Substitutions in a minibinder against a Leifsonia DsrE family protein

The target was a DsrE family protein from Leifsonia, with the sequence: MNDVPGATSSSGVVVHLNDSDPAKHAAVLRNVSNLIDALEPETKIELVVHGPAISLLLPGSPHSETVRALQHRGLAVDACQNTLRGEHILPDRLIPDTVVVPSGIAHLVIRQREGWAYLHP

The starting design was a 67-residue minibinder: SEEAERRFERFVFYARFMLRQARRAKAGGDEAKMRKIARDMIEQLRRSYPDAEEVKELRREFEALLQ

Here is the predicted structure of the unmutated complex.
Amino acid sequence: MNDVPGATSSSGVVVHLNDSDPAKHAAVLRNVSNLIDALEPETKIELVVHGPAISLLLPGSPHSETVRALQHRGLAVDACQNTLRGEHILPDRLIPDTVVVPSGIAHLVIRQREGWAYLHP
Amino acid sequence: SEEAERRFERFVFYARFMLRQARRAKAGGDEAKMRKIARDMIEQLRRSYPDAEEVKELRREFEALLQ
């Protein structure tokens, strides 16, 4: 858990989601659940949602309750501000506890530079 | 109830978003999938809320998409 001197920490995982298909959403959420089960409990996991995938974070989506359940298990969910702006979606329309980041794609780069693992399932 | 009304509004918002996605998609599998998702959601809403103006509007918008 604590950093090893002189080594890059890889205590986090960023999961990239940019697909609009609810079937793909279900598969990615299962992947996240499997990551939570398989990795050390202190491992940070972020789901970064941008573009057409923003539909996952609308409360009317078929998977919104699954996302909420994963958040209670420690998943961080990041929504792209550029996507929200372009879709005219106010952040308060999203499921609770969603973190708005200035740019989803830039956030992926930042986390990778910090040594996080990157997955695009 | 107020809770039921809020759930209905959220489903309508989601359905509208999926229709916009279907309209934007170029010809191909993604457009067909998004149309199917939108159609199924709108039909479910129609069966549950047949007289709601929001549902009638969604149906008109979906039909316009098919033309």
């Amino acid at each position: 858990m604590n950093d090893v001197p002189g080594a890059t920490s890889s205590s986090g995982v960023v999961v990239h989601l940019n697909d609009s298909d609810p079937a793909k959403h279900a598969a990615v959420l299962r992947n996240v659940s499997n990551l939570i089960d398989a990795l050390e409990p202190e491992t940070k996991i972020e789901l970064v949602v941008h573009g057409p995938a923003i539909s996952l974070l609308l409360p009317g989506s078929p998977h919104s309750e699954t996302v909420r359940a994963l958040q209670h298990r420690g998943l961080a969910v990041d929504a792209c501000q550029n996507t929200l702006r372009g879709e005219h979606i106010l952040p308060d329309r999203l499921i609770p506890d969603t973190v708005v980041v200035p740019s989803g794609i830039a956030h992926l780069v930042i986390r990778q530079r910090e040594g996080w693992a990157y997955l695009h399932p | 109830s107020e809770e039921a009304e809020r759930r209905f509004e959220r489903f309508v918002f989601y359905a509208r978003f999926m229709l916009r996605q279907a309209r934007r998609a170029k010809a191909g599998g993604d457009e067909a999938k998004m149309r199917k998702i939108a159609r199924d959601m709108i039909e479910q809403l129609r069966r549950s809320y047949p007289d709601a103006e929001e549902v009638k509007e969604l149906r008109r918008e979906f039909e316009a998409l098919l033309q």

All structures and binding effects described here were predicted by computation, and none was measured in an experiment.

The first candidate carried M18T, in helix 1 of the binder, where the methionine had lightly brushed target S20 and S55. Predicted affinity was far lower than for the starting design, which remained the incumbent. The candidate could not be placed reliably on the target, so its contacts were unknown. Threonine is short, β-branched and less suited to a helix than methionine, and may have disturbed local packing more than those light contacts suggested.

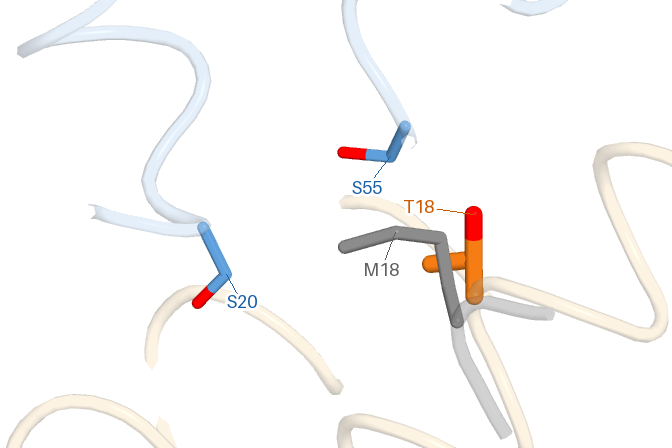
M18T beside target S20 and S55, with the old side chain in gray, the new one in orange and target residues in blue. Dashes in these pictures mark polar contacts in a single prediction; the text goes by what most predictions agree on, which may be fewer bonds.

R10D reversed the charge of a helix 1 residue that had rested against target P59. The substitution was predicted to boost binding greatly, and the candidate became the incumbent. D10 rested against P59 too, so the direct contacts did not explain the gain. Electrostatics offered a possible reason: target R93 lay near this end of the helix, and would favor an acidic neighbor over another arginine.

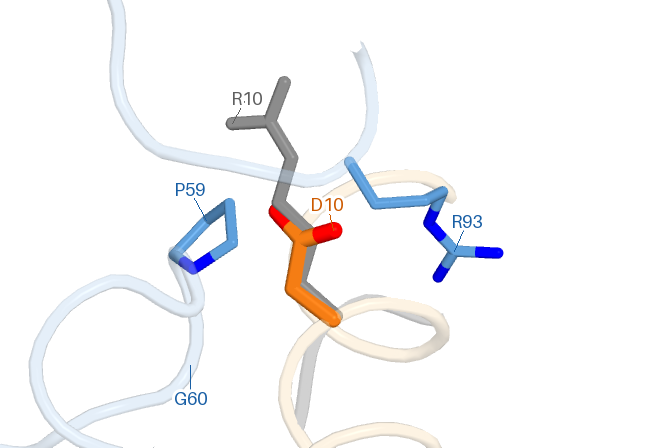
R10D with target P59, G60 and R93.

In helix 2, E43G removed a glutamate that had made no lasting contact with the target. Predicted affinity was higher, and the substitution was carried forward with R10D. G43 did not engage the target either, but contacts shifted elsewhere. Binder K36 replaced binder K33 in a salt bridge with target D21, while binder F11 and I37 stopped packing against target G60 and P22, respectively. The benefit may have been indirect, through a change in how helix 2 sat.

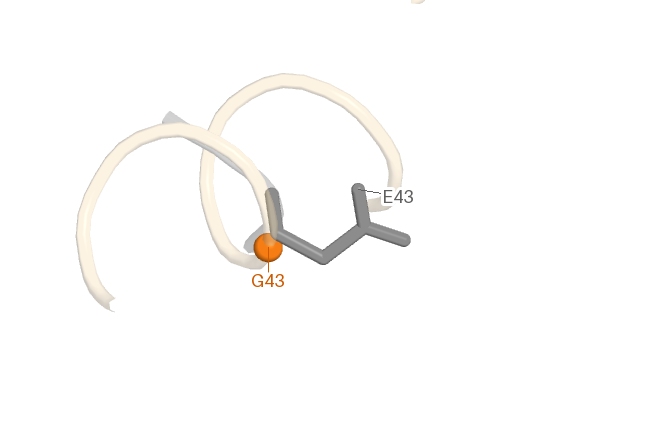
E43G, with the old binder laid onto the new pose and no target residue close enough to draw.

The next candidate, R24H, replaced a helix 1 arginine that had formed a salt bridge with target E87. It was predicted to diminish binding sharply, and the incumbent stayed. H24 had no stable partner on the target. Elsewhere, binder F11 and I37 regained their earlier contacts, and the bridge to target D21 passed from binder K36 back to K33. Histidine, shorter than arginine and mostly uncharged at neutral pH, probably could not pair with E87 from this position.

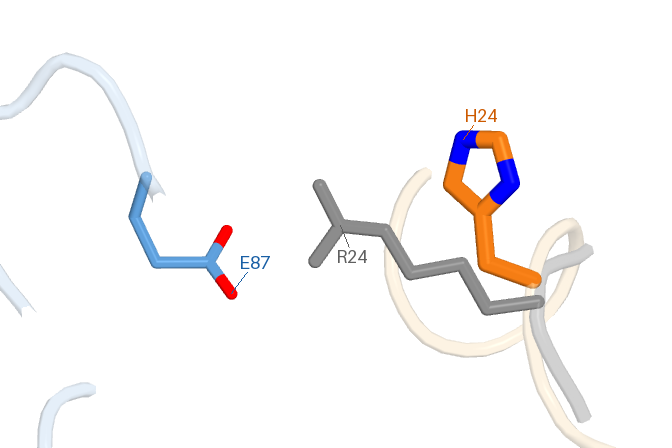
R24H with target E87.

L45T put a small polar residue in place of a helix 2 leucine that had no persistent contact with the target. Predicted affinity was about the same, and the substitution was not kept. T45 also stayed out of the interface, which may be why the change mattered so little.

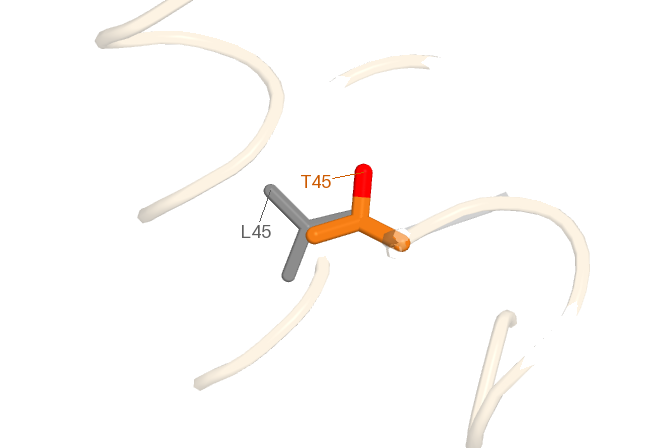
L45T, with no target residue near enough to be shown.

R20K/K36N altered a basic residue on each of helices 1 and 2. Binder R20 had formed a salt bridge with target E87, and binder K36 had lain against target D21 and paired with its charge. Predicted affinity was much lower than the incumbent's, and the pair was dropped. K20 kept the bridge and added a hydrogen bond to the E87 backbone, whereas N36 lost hold of the target. Binder F11, K33 and I37 settled against target G60, D21 and P22, respectively. Loss of the K36 bridge seemed the likelier cause, but neither substitution was tested alone.

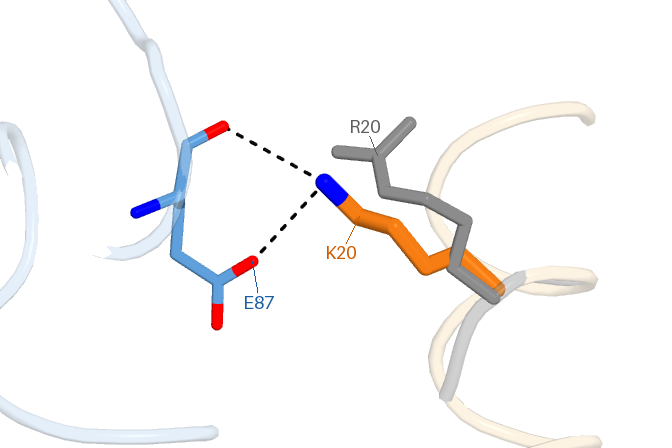
R20K with target E87.

G28R/Q44A changed a helix 1 glycine with no regular target contact and a helix 2 glutamine that had only grazed target P62. Together they were predicted to boost binding, and the incumbent became R10D/G28R/E43G/Q44A. Neither new residue held a contact with the target, although binder K33 gained a salt bridge with target D19. Arginine and alanine both favor helices and may have steadied the binder's fold, but their contributions could not be separated.

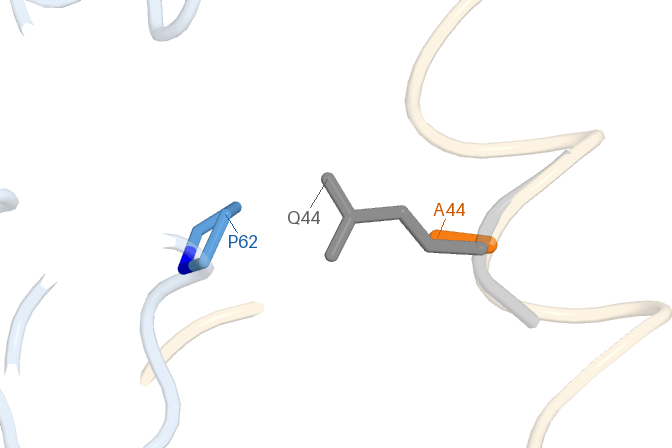
Q44A with target P62.

Y14I exchanged a helix 1 tyrosine that had lain across target S55, G60, S61 and P62. This candidate's predicted affinity was far lower, so the tyrosine stayed. I14 touched target L58, G60 and S61 but no longer S55 or P62, and binder F17 lost its packing against target L58 and I89. A broad aromatic ring probably covered this target loop in a way that a compact, branched side chain could not.

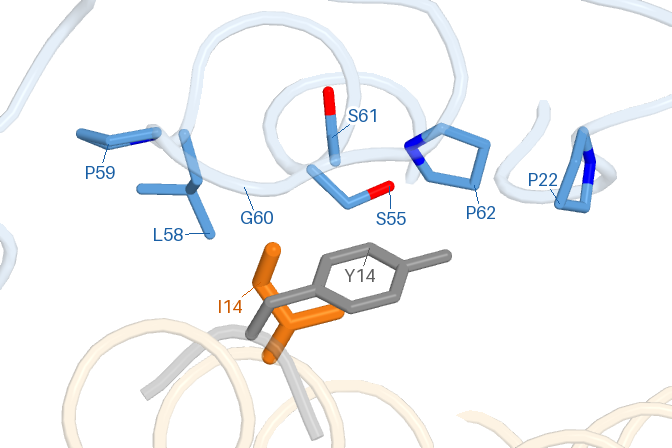
Y14I among target S55, L58, G60, S61 and P62.

F11P/F17L replaced two phenylalanines in helix 1. Binder F11 had only skimmed target G60, while binder F17 had nestled among target I54, S55, L58, E87 and I89. The combination was predicted to diminish binding greatly and was set aside. P11 made no stable target contact, and L17 retained S55, L58 and E87 but not I54 or I89. Among other shifts, binder R20 and Q21 gained hydrogen bonds to the backbones of target E87 and P52, respectively, and binder M18 came away from target S20. Proline may have distorted the helix and leucine may have underfilled the hydrophobic patch; either or both could have caused the loss.

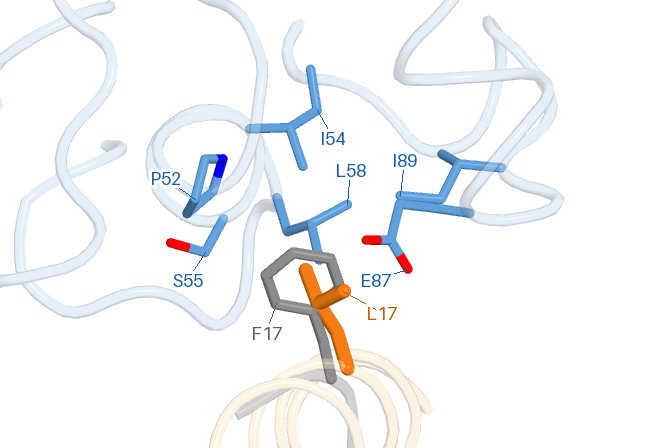
F17L among target I54, S55, L58, E87 and I89.

F17N changed only the binder phenylalanine that had sat against target I54, S55, L58, E87 and I89. Predicted affinity was far lower, leaving the incumbent in place. N17 touched L58 and hydrogen-bonded to E87, but gave up the rest of the patch. Binder Y14 picked up target L58, and binder Q21 lay against target P52 and hydrogen-bonded to its backbone, while binder M18 lost target S20. As with leucine, the smaller side chain missed I54 and I89, suggesting that new hydrogen bonds could not make up for the ring's nonpolar coverage.

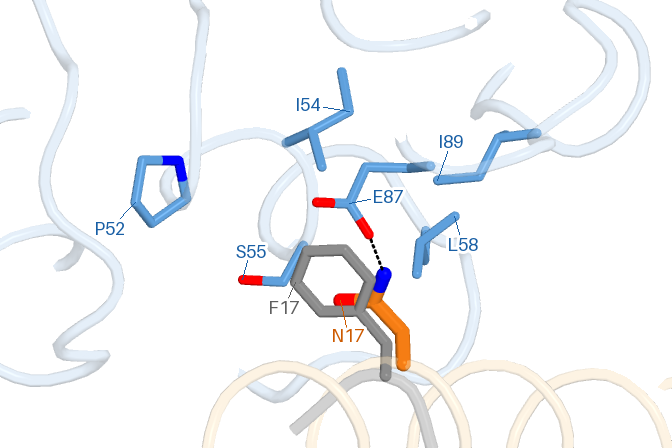
F17N with target P52, I54, S55, L58, E87 and I89.

In Y14Q/K33R, the binder residues replaced were the tyrosine covering target S55, G60, S61 and P62 and the helix 2 lysine paired with target D19. The prediction was for severely diminished binding, and neither substitution was kept. No dependable model of the complex emerged, so there were no new contacts to compare. Arginine preserved the charge at position 33, and the Y14I result pointed toward the missing ring as the cause, though this candidate did not isolate it.

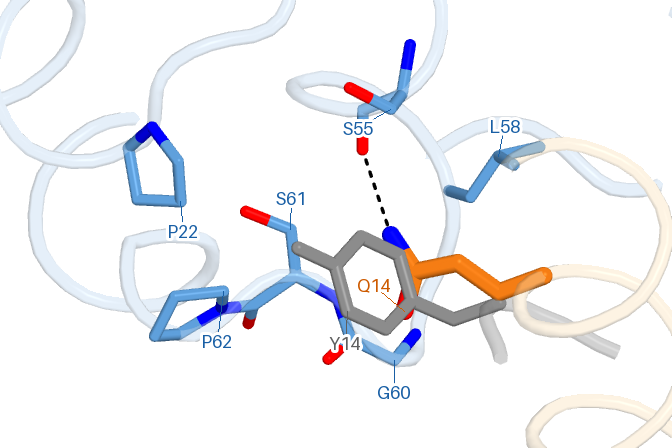
Y14Q with target S55, L58, G60, S61 and P62.

E9R reversed the charge of a helix 1 glutamate that, in the incumbent, had only marginal contact with target R93. Predicted affinity was essentially unchanged, and the incumbent was retained. R9 found no lasting partner on the target. Although E9 had formed a salt bridge with R93 in the starting design, it apparently contributed little by this stage.

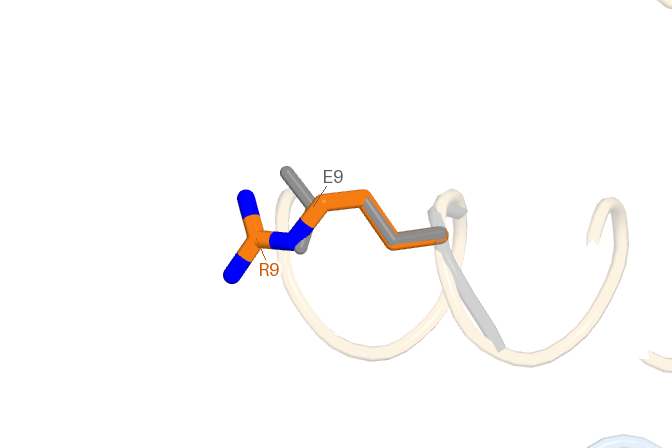
E9R, with no target residue within drawing distance.

K33I placed a hydrophobic side chain where the helix 2 lysine had bridged to target D19. Predicted affinity was lower, and the lysine was kept. I33 merely brushed target S20; binder M18 lost its packing there, and binder Y14 gained target L58. An uncharged side chain could not pair with the aspartate, which probably made it a poorer match for this acidic target loop.

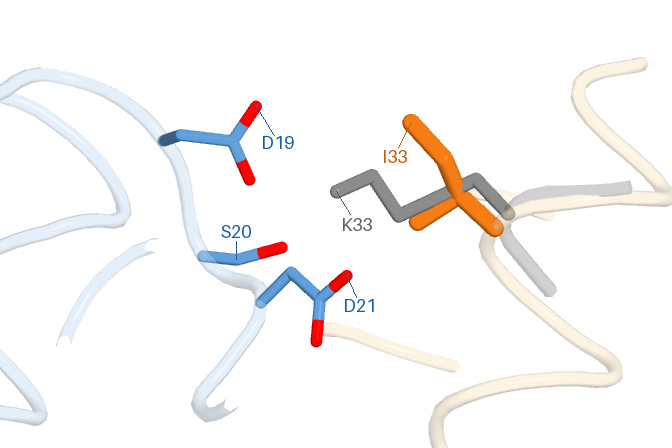
K33I beside target D19, S20 and D21.

Q67A shortened the binder's C-terminal residue, which lay in a loop without any sustained target contact. The substitution left predicted affinity about where it had been and was not adopted. A67 likewise did not engage the target, consistent with a chain end that played little part in the interface.

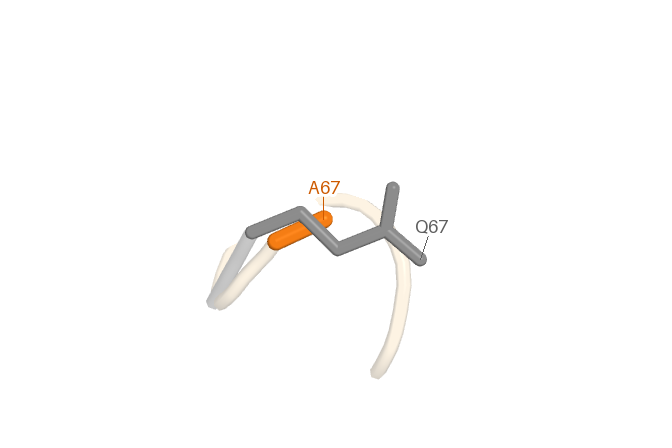
Q67A, with no target residue close enough to appear.

R24K exchanged the helix 1 arginine paired with target E87 for a lysine. Predicted affinity was comparable to that of the incumbent, which stayed. K24 preserved the salt bridge. Taken with R24H, this suggested that the position needed a positive charge on a long side chain, and that either arginine or lysine could supply it.

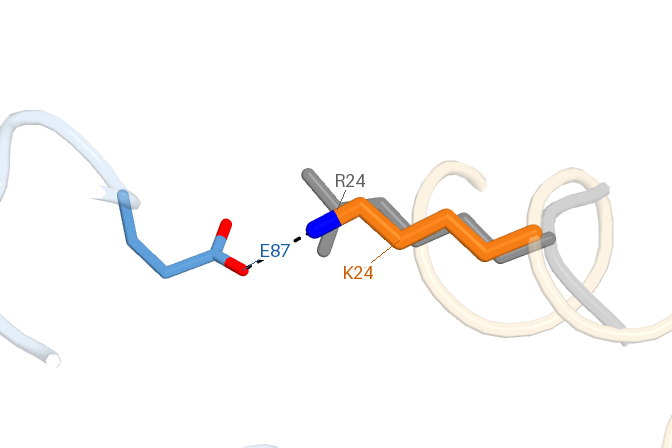
R24K with target E87.

D10I replaced the helix 1 aspartate that had been resting on target P59. It was predicted to diminish binding by a wide margin, and D10 was retained. I10 still lay against P59, so again the contacts did not account for the result. Aspartate had now fared much better than both a basic and a hydrophobic residue, which fitted a preference for negative charge near target R93, although no direct salt bridge from D10 appeared.

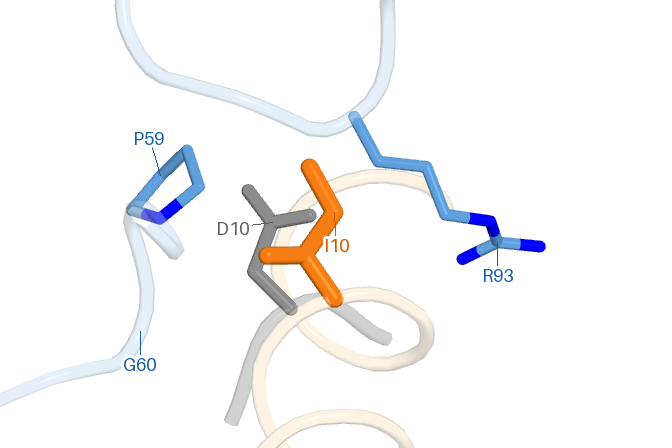
D10I with target P59, G60 and R93.

F11L/K33N changed the helix 1 phenylalanine that had grazed target G60 and the helix 2 lysine that had paired with target D19. Predicted affinity came out lower, and the incumbent stood. L11 grazed G60 much as before, while N33 lost the salt bridge and made only slight contact with target S20. Binder Y14 gained target L58 and binder M18 lost S20, just as with K33I. That resemblance suggested the missing positive charge was responsible, though an effect of F11L could not be excluded.

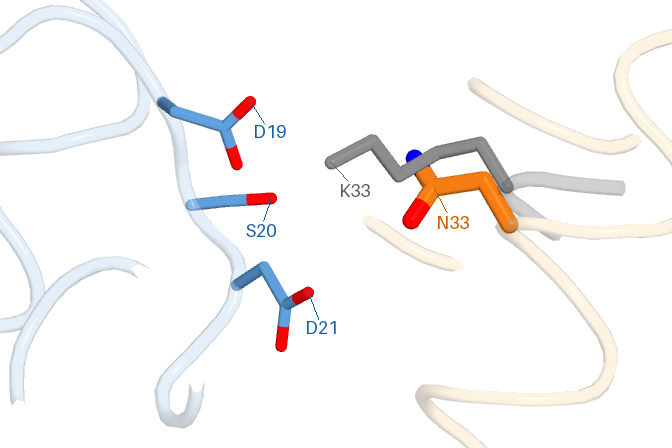
K33N beside target D19, S20 and D21.

The best design overall was R10D/G28R/E43G/Q44A, with a confidently modelled interface and far higher predicted affinity than the starting design. Its sequence was: SEEAERRFEDFVFYARFMLRQARRAKARGDEAKMRKIARDMIGALRRSYPDAEEVKELRREFEALLQ

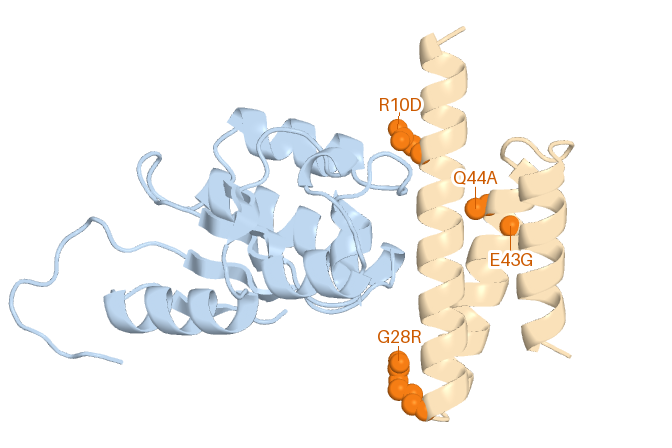
The whole final complex, with the target in pale blue, the binder in pale orange and the side chains that differ from the start as orange spheres.

Overall, the predictions favored a binder with an aromatic face on helix 1. Binder F17 covered target I54, S55, L58, E87 and I89, and binder Y14 covered target S55 and the loop from G60 to P62. Every candidate that removed either ring had far lower predicted affinity. Binder F13 lay against target L58, I89 and R93, but was never varied. Beside this face, the predictions preferred aspartate to arginine or isoleucine at binder position 10, by target P59, and methionine to threonine at position 18, by target S20.

Around that center, the predictions favored long, positively charged side chains facing the target's acidic residues: binder R20 and R24 at target E87, binder K33 at target D19, and binder K36 at target D21. Lysine served about as well as arginine at position 24. Binder D40 remained close to the like charge of target D21, and the effect of relieving this was untested. The changes to avoid, on these predictions, were smaller nonaromatic residues at binder positions 14 and 17, and loss of the positive charge at 24 or 33. Paired substitutions also cast suspicion on a neutral residue at 36 and a proline within helix 1.